The site posed a mixed chemical problem: a helical surface rich in leucine, valine and tyrosine, with charged and polar side chains interspersed. It belonged to a clathrin/coatomer adaptor adaptin-like N-terminal domain-containing protein.

Target sequence: MQTDNVELKKLVYLYLMNYAKSQPDLAIMAVNTFVKDCEDTNPLIRALAVRTMGCIRVEKITEYLCEPLRKCMKDEDPYVRKTAAVCVAKLHDMNPKLVEEQGISWFG

The starting design was a 64-residue minibinder that met the site mainly through its first strand and a helix.

Starting binder: DEVTITITADKKNKDYLSPIGAYLTKVLKARLSLELSGDYDVDADIEEEGDIVTMTLTIRKRPN

The structures and binding effects described here, however plausible, were computed and not measured. Each round mutated the parent sequence, meaning the best design up to that point.

## Round 1: position 13

The variant with methionine in place of Asn13 was predicted to be a weaker binder than the parent sequence, which was kept. The asparagine, in a binder loop, had rested against target Met29. No reliable pose emerged for the variant, so the contacts could not explain why a greasier side chain fared worse.

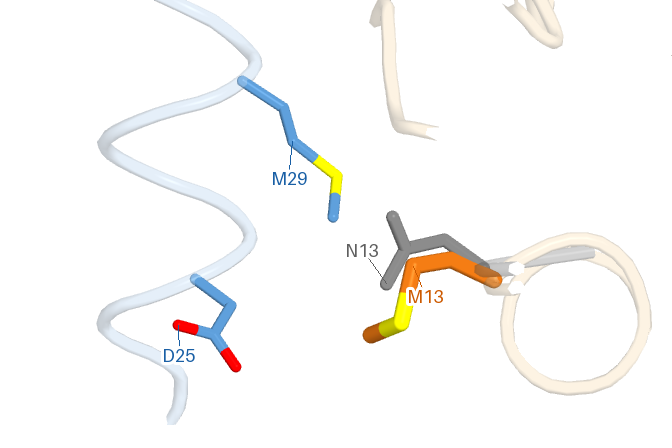
Methionine in place of Asn13, overlaid on the parent pose near target Asp25 and Met29, with the old side chain gray, the new one orange and target residues blue. Each close-up shows one of several predicted models, with close polar atoms joined by dashes; the description keeps to bonds found in a majority of the models.

## Round 2: position 35

Phenylalanine in place of Glu35 weakened predicted affinity and was dropped. The binder's glutamate had lain against target Leu11 and hydrogen-bonded to target Tyr15. Phenylalanine could not supply that bond, though the variant's placement was too uncertain to confirm a cause.

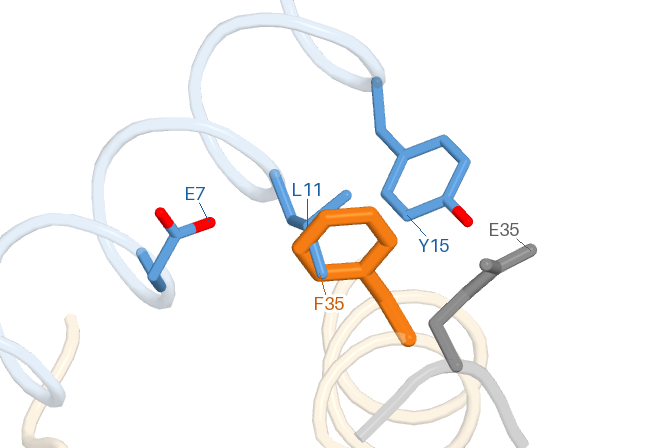
Phenylalanine in place of Glu35, overlaid on the parent pose near target Glu7, Leu11 and Tyr15.

## Round 3: positions 16 and 47

Lysine in place of Tyr16, together with threonine in place of Glu47, greatly boosted predicted binding, and both entered the parent sequence. The binder's tyrosine had hydrogen-bonded to target Gln23 and the Leu26 backbone while touching Asp25 and Met29. Lysine instead formed a salt bridge with Asp25 and leaned on Leu26. Position 47 had no lasting target contact before or after.

Binder Tyr23 and Leu24 also gained contact with target Tyr15, while binder Leu32 and Ile59 left target Val12. Charge pairing was a plausible source of the gain, but neither mutation was tested alone.

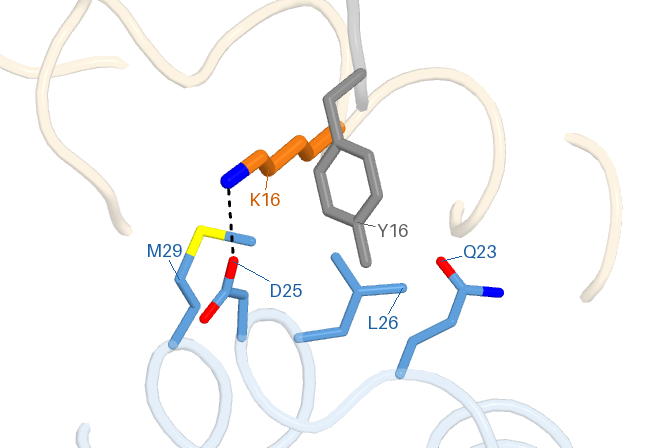
Lysine in place of Tyr16, with target Gln23, Asp25, Leu26 and Met29.

## Round 4: position 59

Carrying alanine in place of Ile59, the binder was expected to attach far less firmly, so isoleucine stayed. From the binder's third strand it had reached target Leu8. The variant could not be positioned with confidence; a lone methyl group probably left a gap there or in the binder's own core.

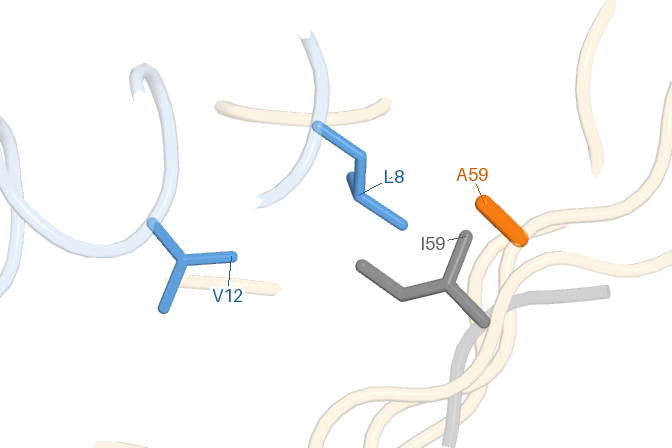
Alanine in place of Ile59, with target Leu8 and Val12.

## Round 5: position 32

Predicted affinity fell sharply with asparagine in place of Leu32, and the mutation was discarded. The leucine, on the binder's helix, had covered target Leu8, whereas asparagine held no consistent contact. Nearby, binder Glu35 lost target Leu11 and binder Leu36 lost target Glu7 and Leu8. A polar amide seemed poorly suited to this nonpolar patch.

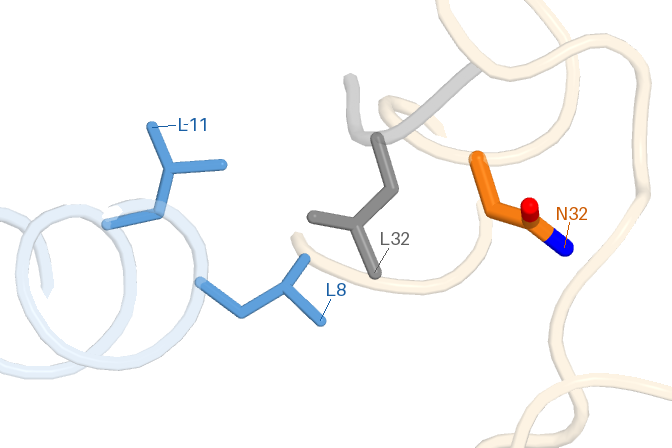
Asparagine in place of Leu32, with target Leu8 and Leu11.

## Round 6: position 27

The variant with alanine in place of Val27 was a weaker binder than the parent sequence in the prediction and went no further. Both side chains touched target Tyr15, but alanine offered the ring less surface. Contacts also shifted along the helix: binder Leu28 and Arg31 gained target Leu11, while binder Glu35 and Leu36 lost contacts, perhaps reflecting a poorer fit.

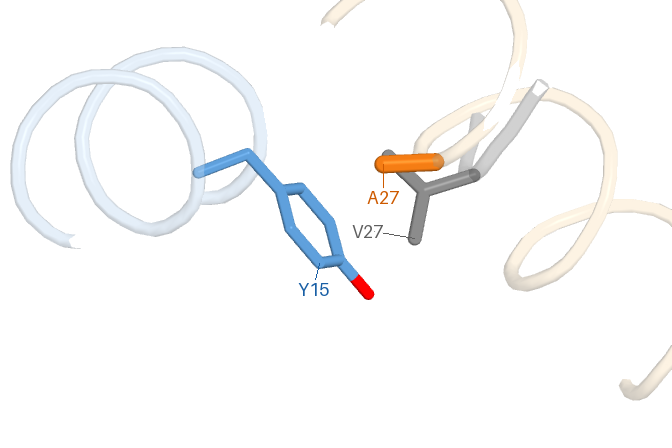
Alanine in place of Val27, with target Tyr15.

## Round 7: position 27

Proline in place of Val27 greatly weakened computed affinity, and valine was retained. No dependable pose remained to compare with valine's contact on target Tyr15. Proline lacks a backbone amide hydrogen and probably distorted the binder's helix.

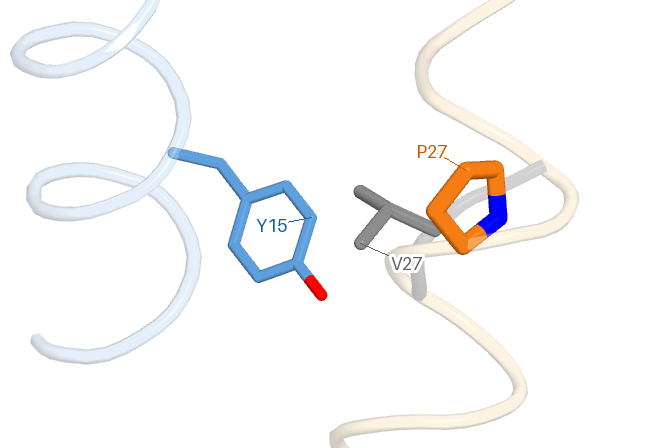
Proline in place of Val27, with target Tyr15.

## Round 8: position 4

Methionine in place of Thr4 did not appreciably alter predicted binding and was not adopted. Either residue only grazed target Lys9, suggesting that this side chain on the binder's first strand contributed little to the interface.

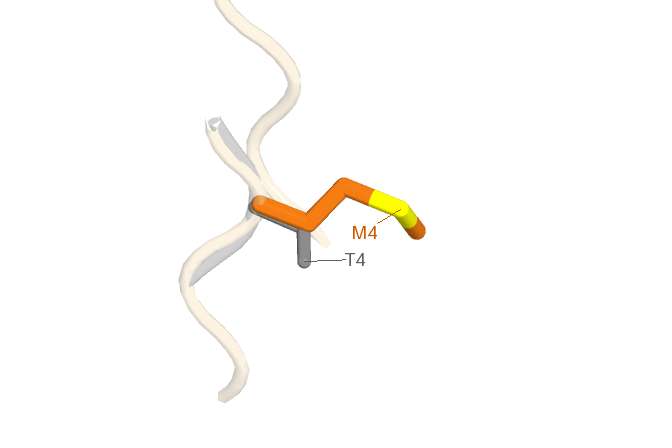
Methionine in place of Thr4, with no target residue close enough to be drawn.

## Round 9: position 32

With arginine in place of Leu32, the binder was predicted to attach much less firmly, and the parent sequence stood. Leucine had sat against target Leu8; the variant yielded no trustworthy pose. As with asparagine, the likely difficulty was a polar group, now also charged, facing hydrocarbon.

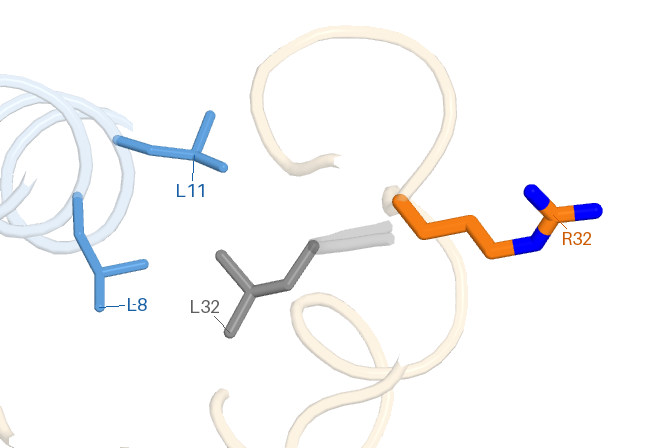
Arginine in place of Leu32, with target Leu8 and Leu11.

## Round 10: positions 3 and 17

Predicted affinity after lysine in place of Val3 and valine in place of Leu17 was greatly reduced, and neither was kept. Binder Val3 had nestled among target Asn5, Leu8 and Lys9, while binder Leu17 had only brushed target Met29. Repulsion between the new lysine and Lys9 was conceivable, but the pose was uncertain and the two effects could not be separated.

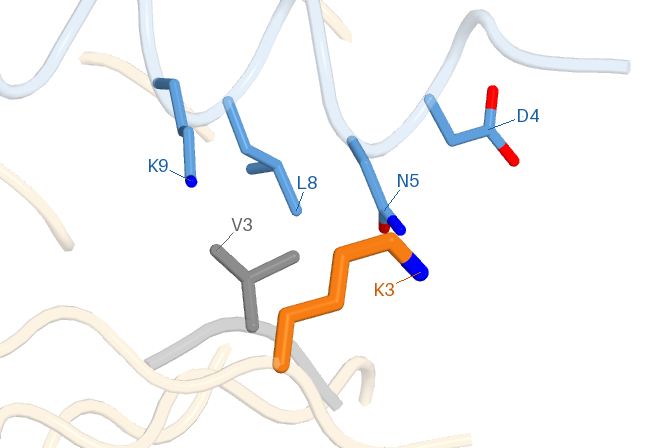
Lysine in place of Val3, overlaid on the parent pose near target Asp4, Asn5, Leu8 and Lys9.

## Round 11: position 35

The variant with aspartate in place of Glu35 was modelled as a far weaker binder than the parent sequence and was set aside. Aspartate hydrogen-bonded to target Tyr15 but lacked glutamate's contact with target Leu11. Given phenylalanine's earlier result, the position seemed to favor glutamate's combination of reach, flexibility and polarity; the hydrogen bond alone was not enough.

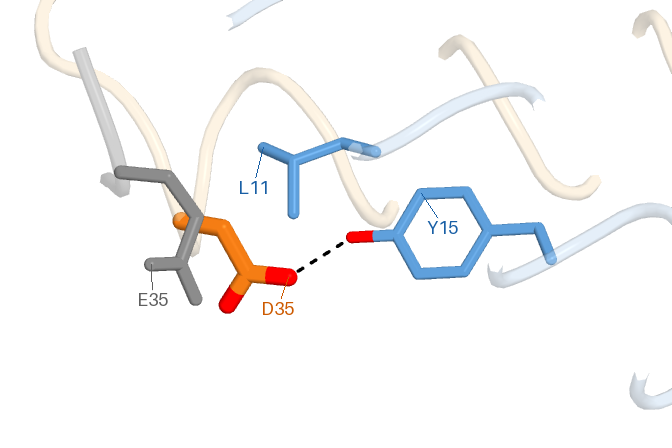
Aspartate in place of Glu35, with target Leu11 and Tyr15.

## Round 12: position 3

Isoleucine in place of Val3 weakened predicted affinity, so valine remained. Isoleucine preserved the contacts with target Asn5 and Leu8 but lost the one with Lys9. Even one extra carbon apparently disturbed the fit.

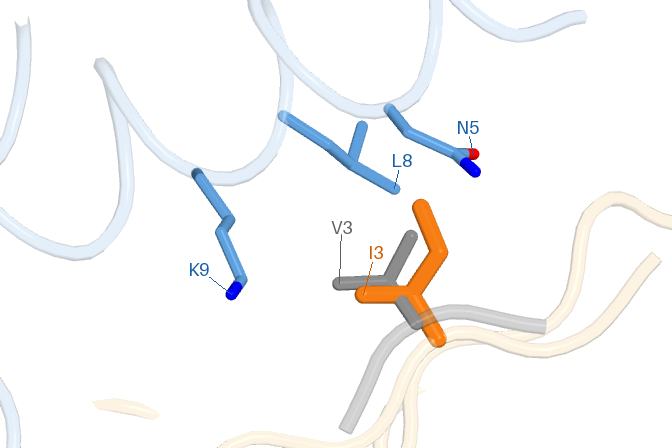
Isoleucine in place of Val3, with target Asn5, Leu8 and Lys9.

## Round 13: positions 28 and 32

Glycine in place of Leu28, combined with valine in place of Leu32, greatly reduced computed binding, and both were dropped. Binder Leu28 had spanned target Val12 and Tyr15, and binder Leu32 had met target Leu8. The variant had no convincing pose. Both mutations removed nonpolar surface and could have destabilized the helix, so neither could be singled out.

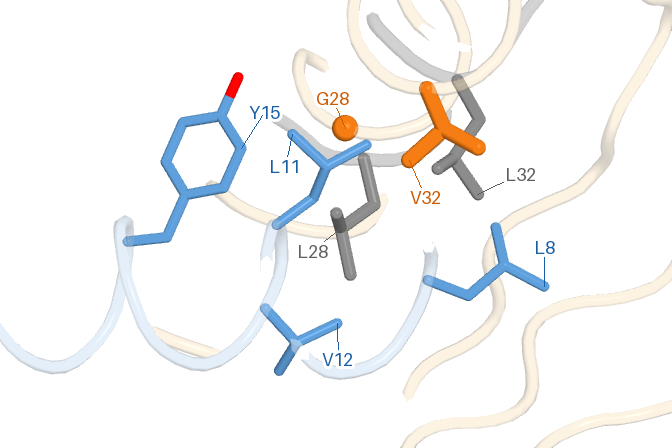
Glycine in place of Leu28 and valine in place of Leu32, with target Leu8, Leu11, Val12 and Tyr15.

## Round 14: position 20

Carrying leucine in place of Ile20, the binder was expected to attach more firmly, and this variant became the parent sequence. Isoleucine had touched target Tyr19 and Leu26; leucine touched Tyr19 and Leu16. Branching farther from the backbone probably fitted this hollow better, and leucine also tends to favor helices.

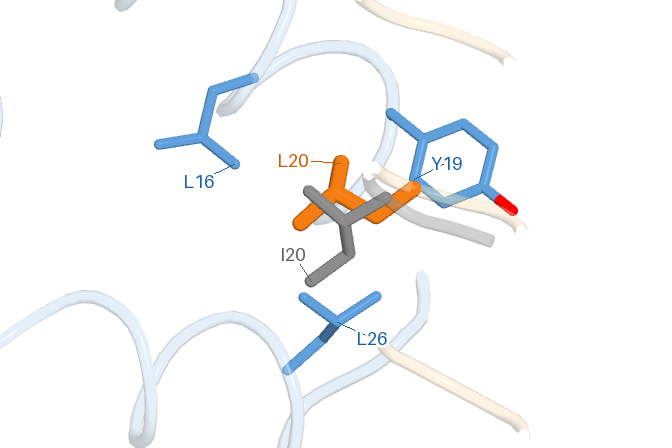
Leucine in place of Ile20, with target Leu16, Tyr19 and Leu26.

## Round 15: position 3

Predicted affinity dropped steeply with histidine in place of Val3, which was not carried forward. Of valine's three target partners, Asn5, Leu8 and Lys9, histidine kept only Leu8. Binder Ile5, Ile7 and Tyr40 each lost a contact too. Every replacement tried here was larger than valine, suggesting limited room.

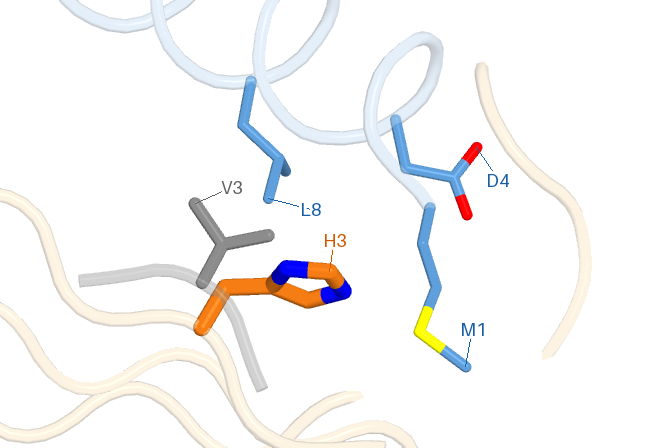
Histidine in place of Val3, with the old binder overlaid on the new pose near target Met1, Asp4 and Leu8.

## Round 16: position 5

The variant with asparagine in place of Ile5 was predicted to be a stronger binder than the parent sequence and replaced it. Isoleucine had lain against target Val12 and Tyr13. Asparagine instead hydrogen-bonded to target Lys9, Thr33 and Asp37, and binder Thr4 gained a backbone hydrogen bond to Lys9. An amide, able to both donate and accept, evidently suited this polar cluster well enough to offset lost nonpolar contacts, including those of binder Glu35 and Leu36 with target Leu11.

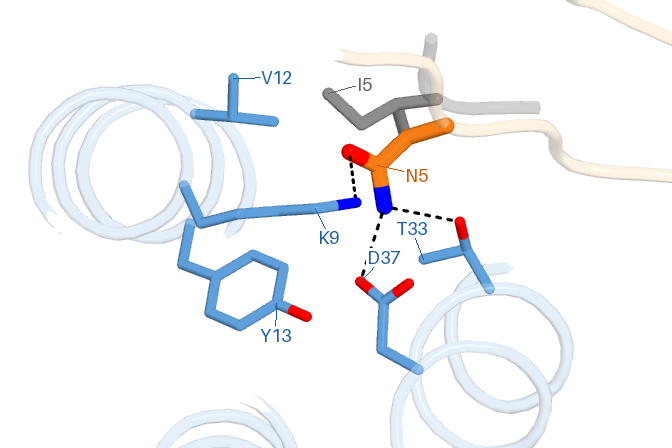
Asparagine in place of Ile5, with target Lys9, Val12, Tyr13, Thr33 and Asp37.

## Round 17: position 37

Proline in place of Ser37 left predicted affinity about as it was, and serine was kept. Neither residue engaged the target consistently. This binder loop presumably accommodated proline more easily than the helix had.

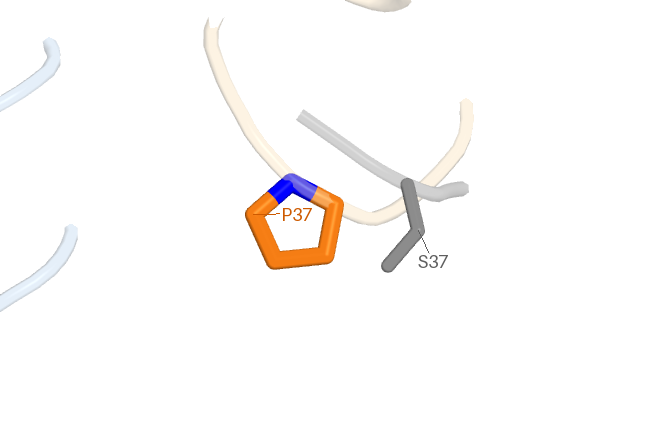
Proline in place of Ser37, with no target residue close enough to be drawn.

## Round 18: position 57

Glutamine in place of Leu57 strongly reduced predicted binding and was discarded. Leucine had pressed against target Val12 from the binder's third strand, whereas glutamine scarcely reached it. Binder Asn5 moved against Val12 and lost its hydrogen bonds to target Lys9 and Thr33, suggesting that the leucine had also supported that network.

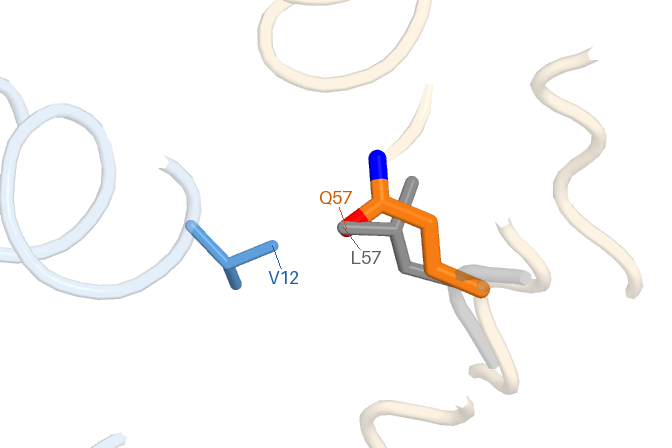
Glutamine in place of Leu57, with target Val12.

## What the predictions favored

The best design came from round 16 and carried Asn5, Lys16, Leu20 and Thr47. It was predicted to bind far better than the starting design, with a confidently modelled interface.

Final binder: DEVTNTITADKKNKDKLSPLGAYLTKVLKARLSLELSGDYDVDADITEEGDIVTMTLTIRKRPN

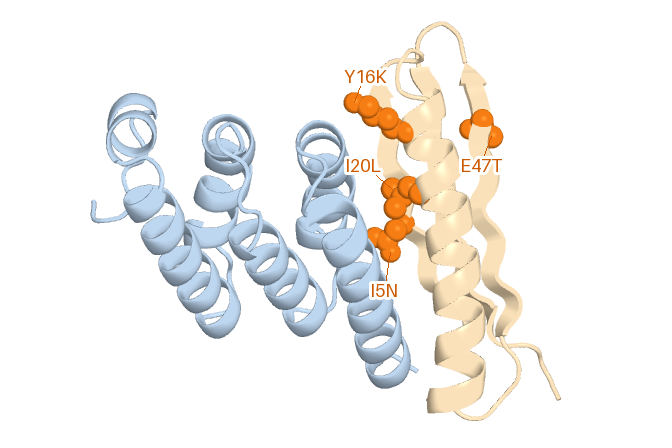
The final complex, with the target pale blue, the binder pale orange and side chains that differ from the start as orange spheres.

The predictions favored nonpolar cover for target Leu8, Leu11, Val12, Tyr15, Leu16 and Tyr19. On the binder, that meant a compact valine at position 3, leucine at 20, 28, 32 and 57, valine at 27 and isoleucine at 59. Binder Ile7, never varied, covered target Leu16, Met29, Ala30 and Thr33.

They also favored polar residues with matching partners: binder Asn5 among target Lys9, Thr33 and Asp37, and probably binder Lys16 beside target Asp25. Backbone hydrogen bonds along the binder's first strand completed the interface. Binder Asn13 and Glu35 were preferred to the alternatives tried, while positions 4 and 37 each tolerated a substitution.

The changes to avoid, by these predictions, were larger residues at binder position 3, polar ones at 32 or 57, smaller ones at 27 or 59, and proline within the helix.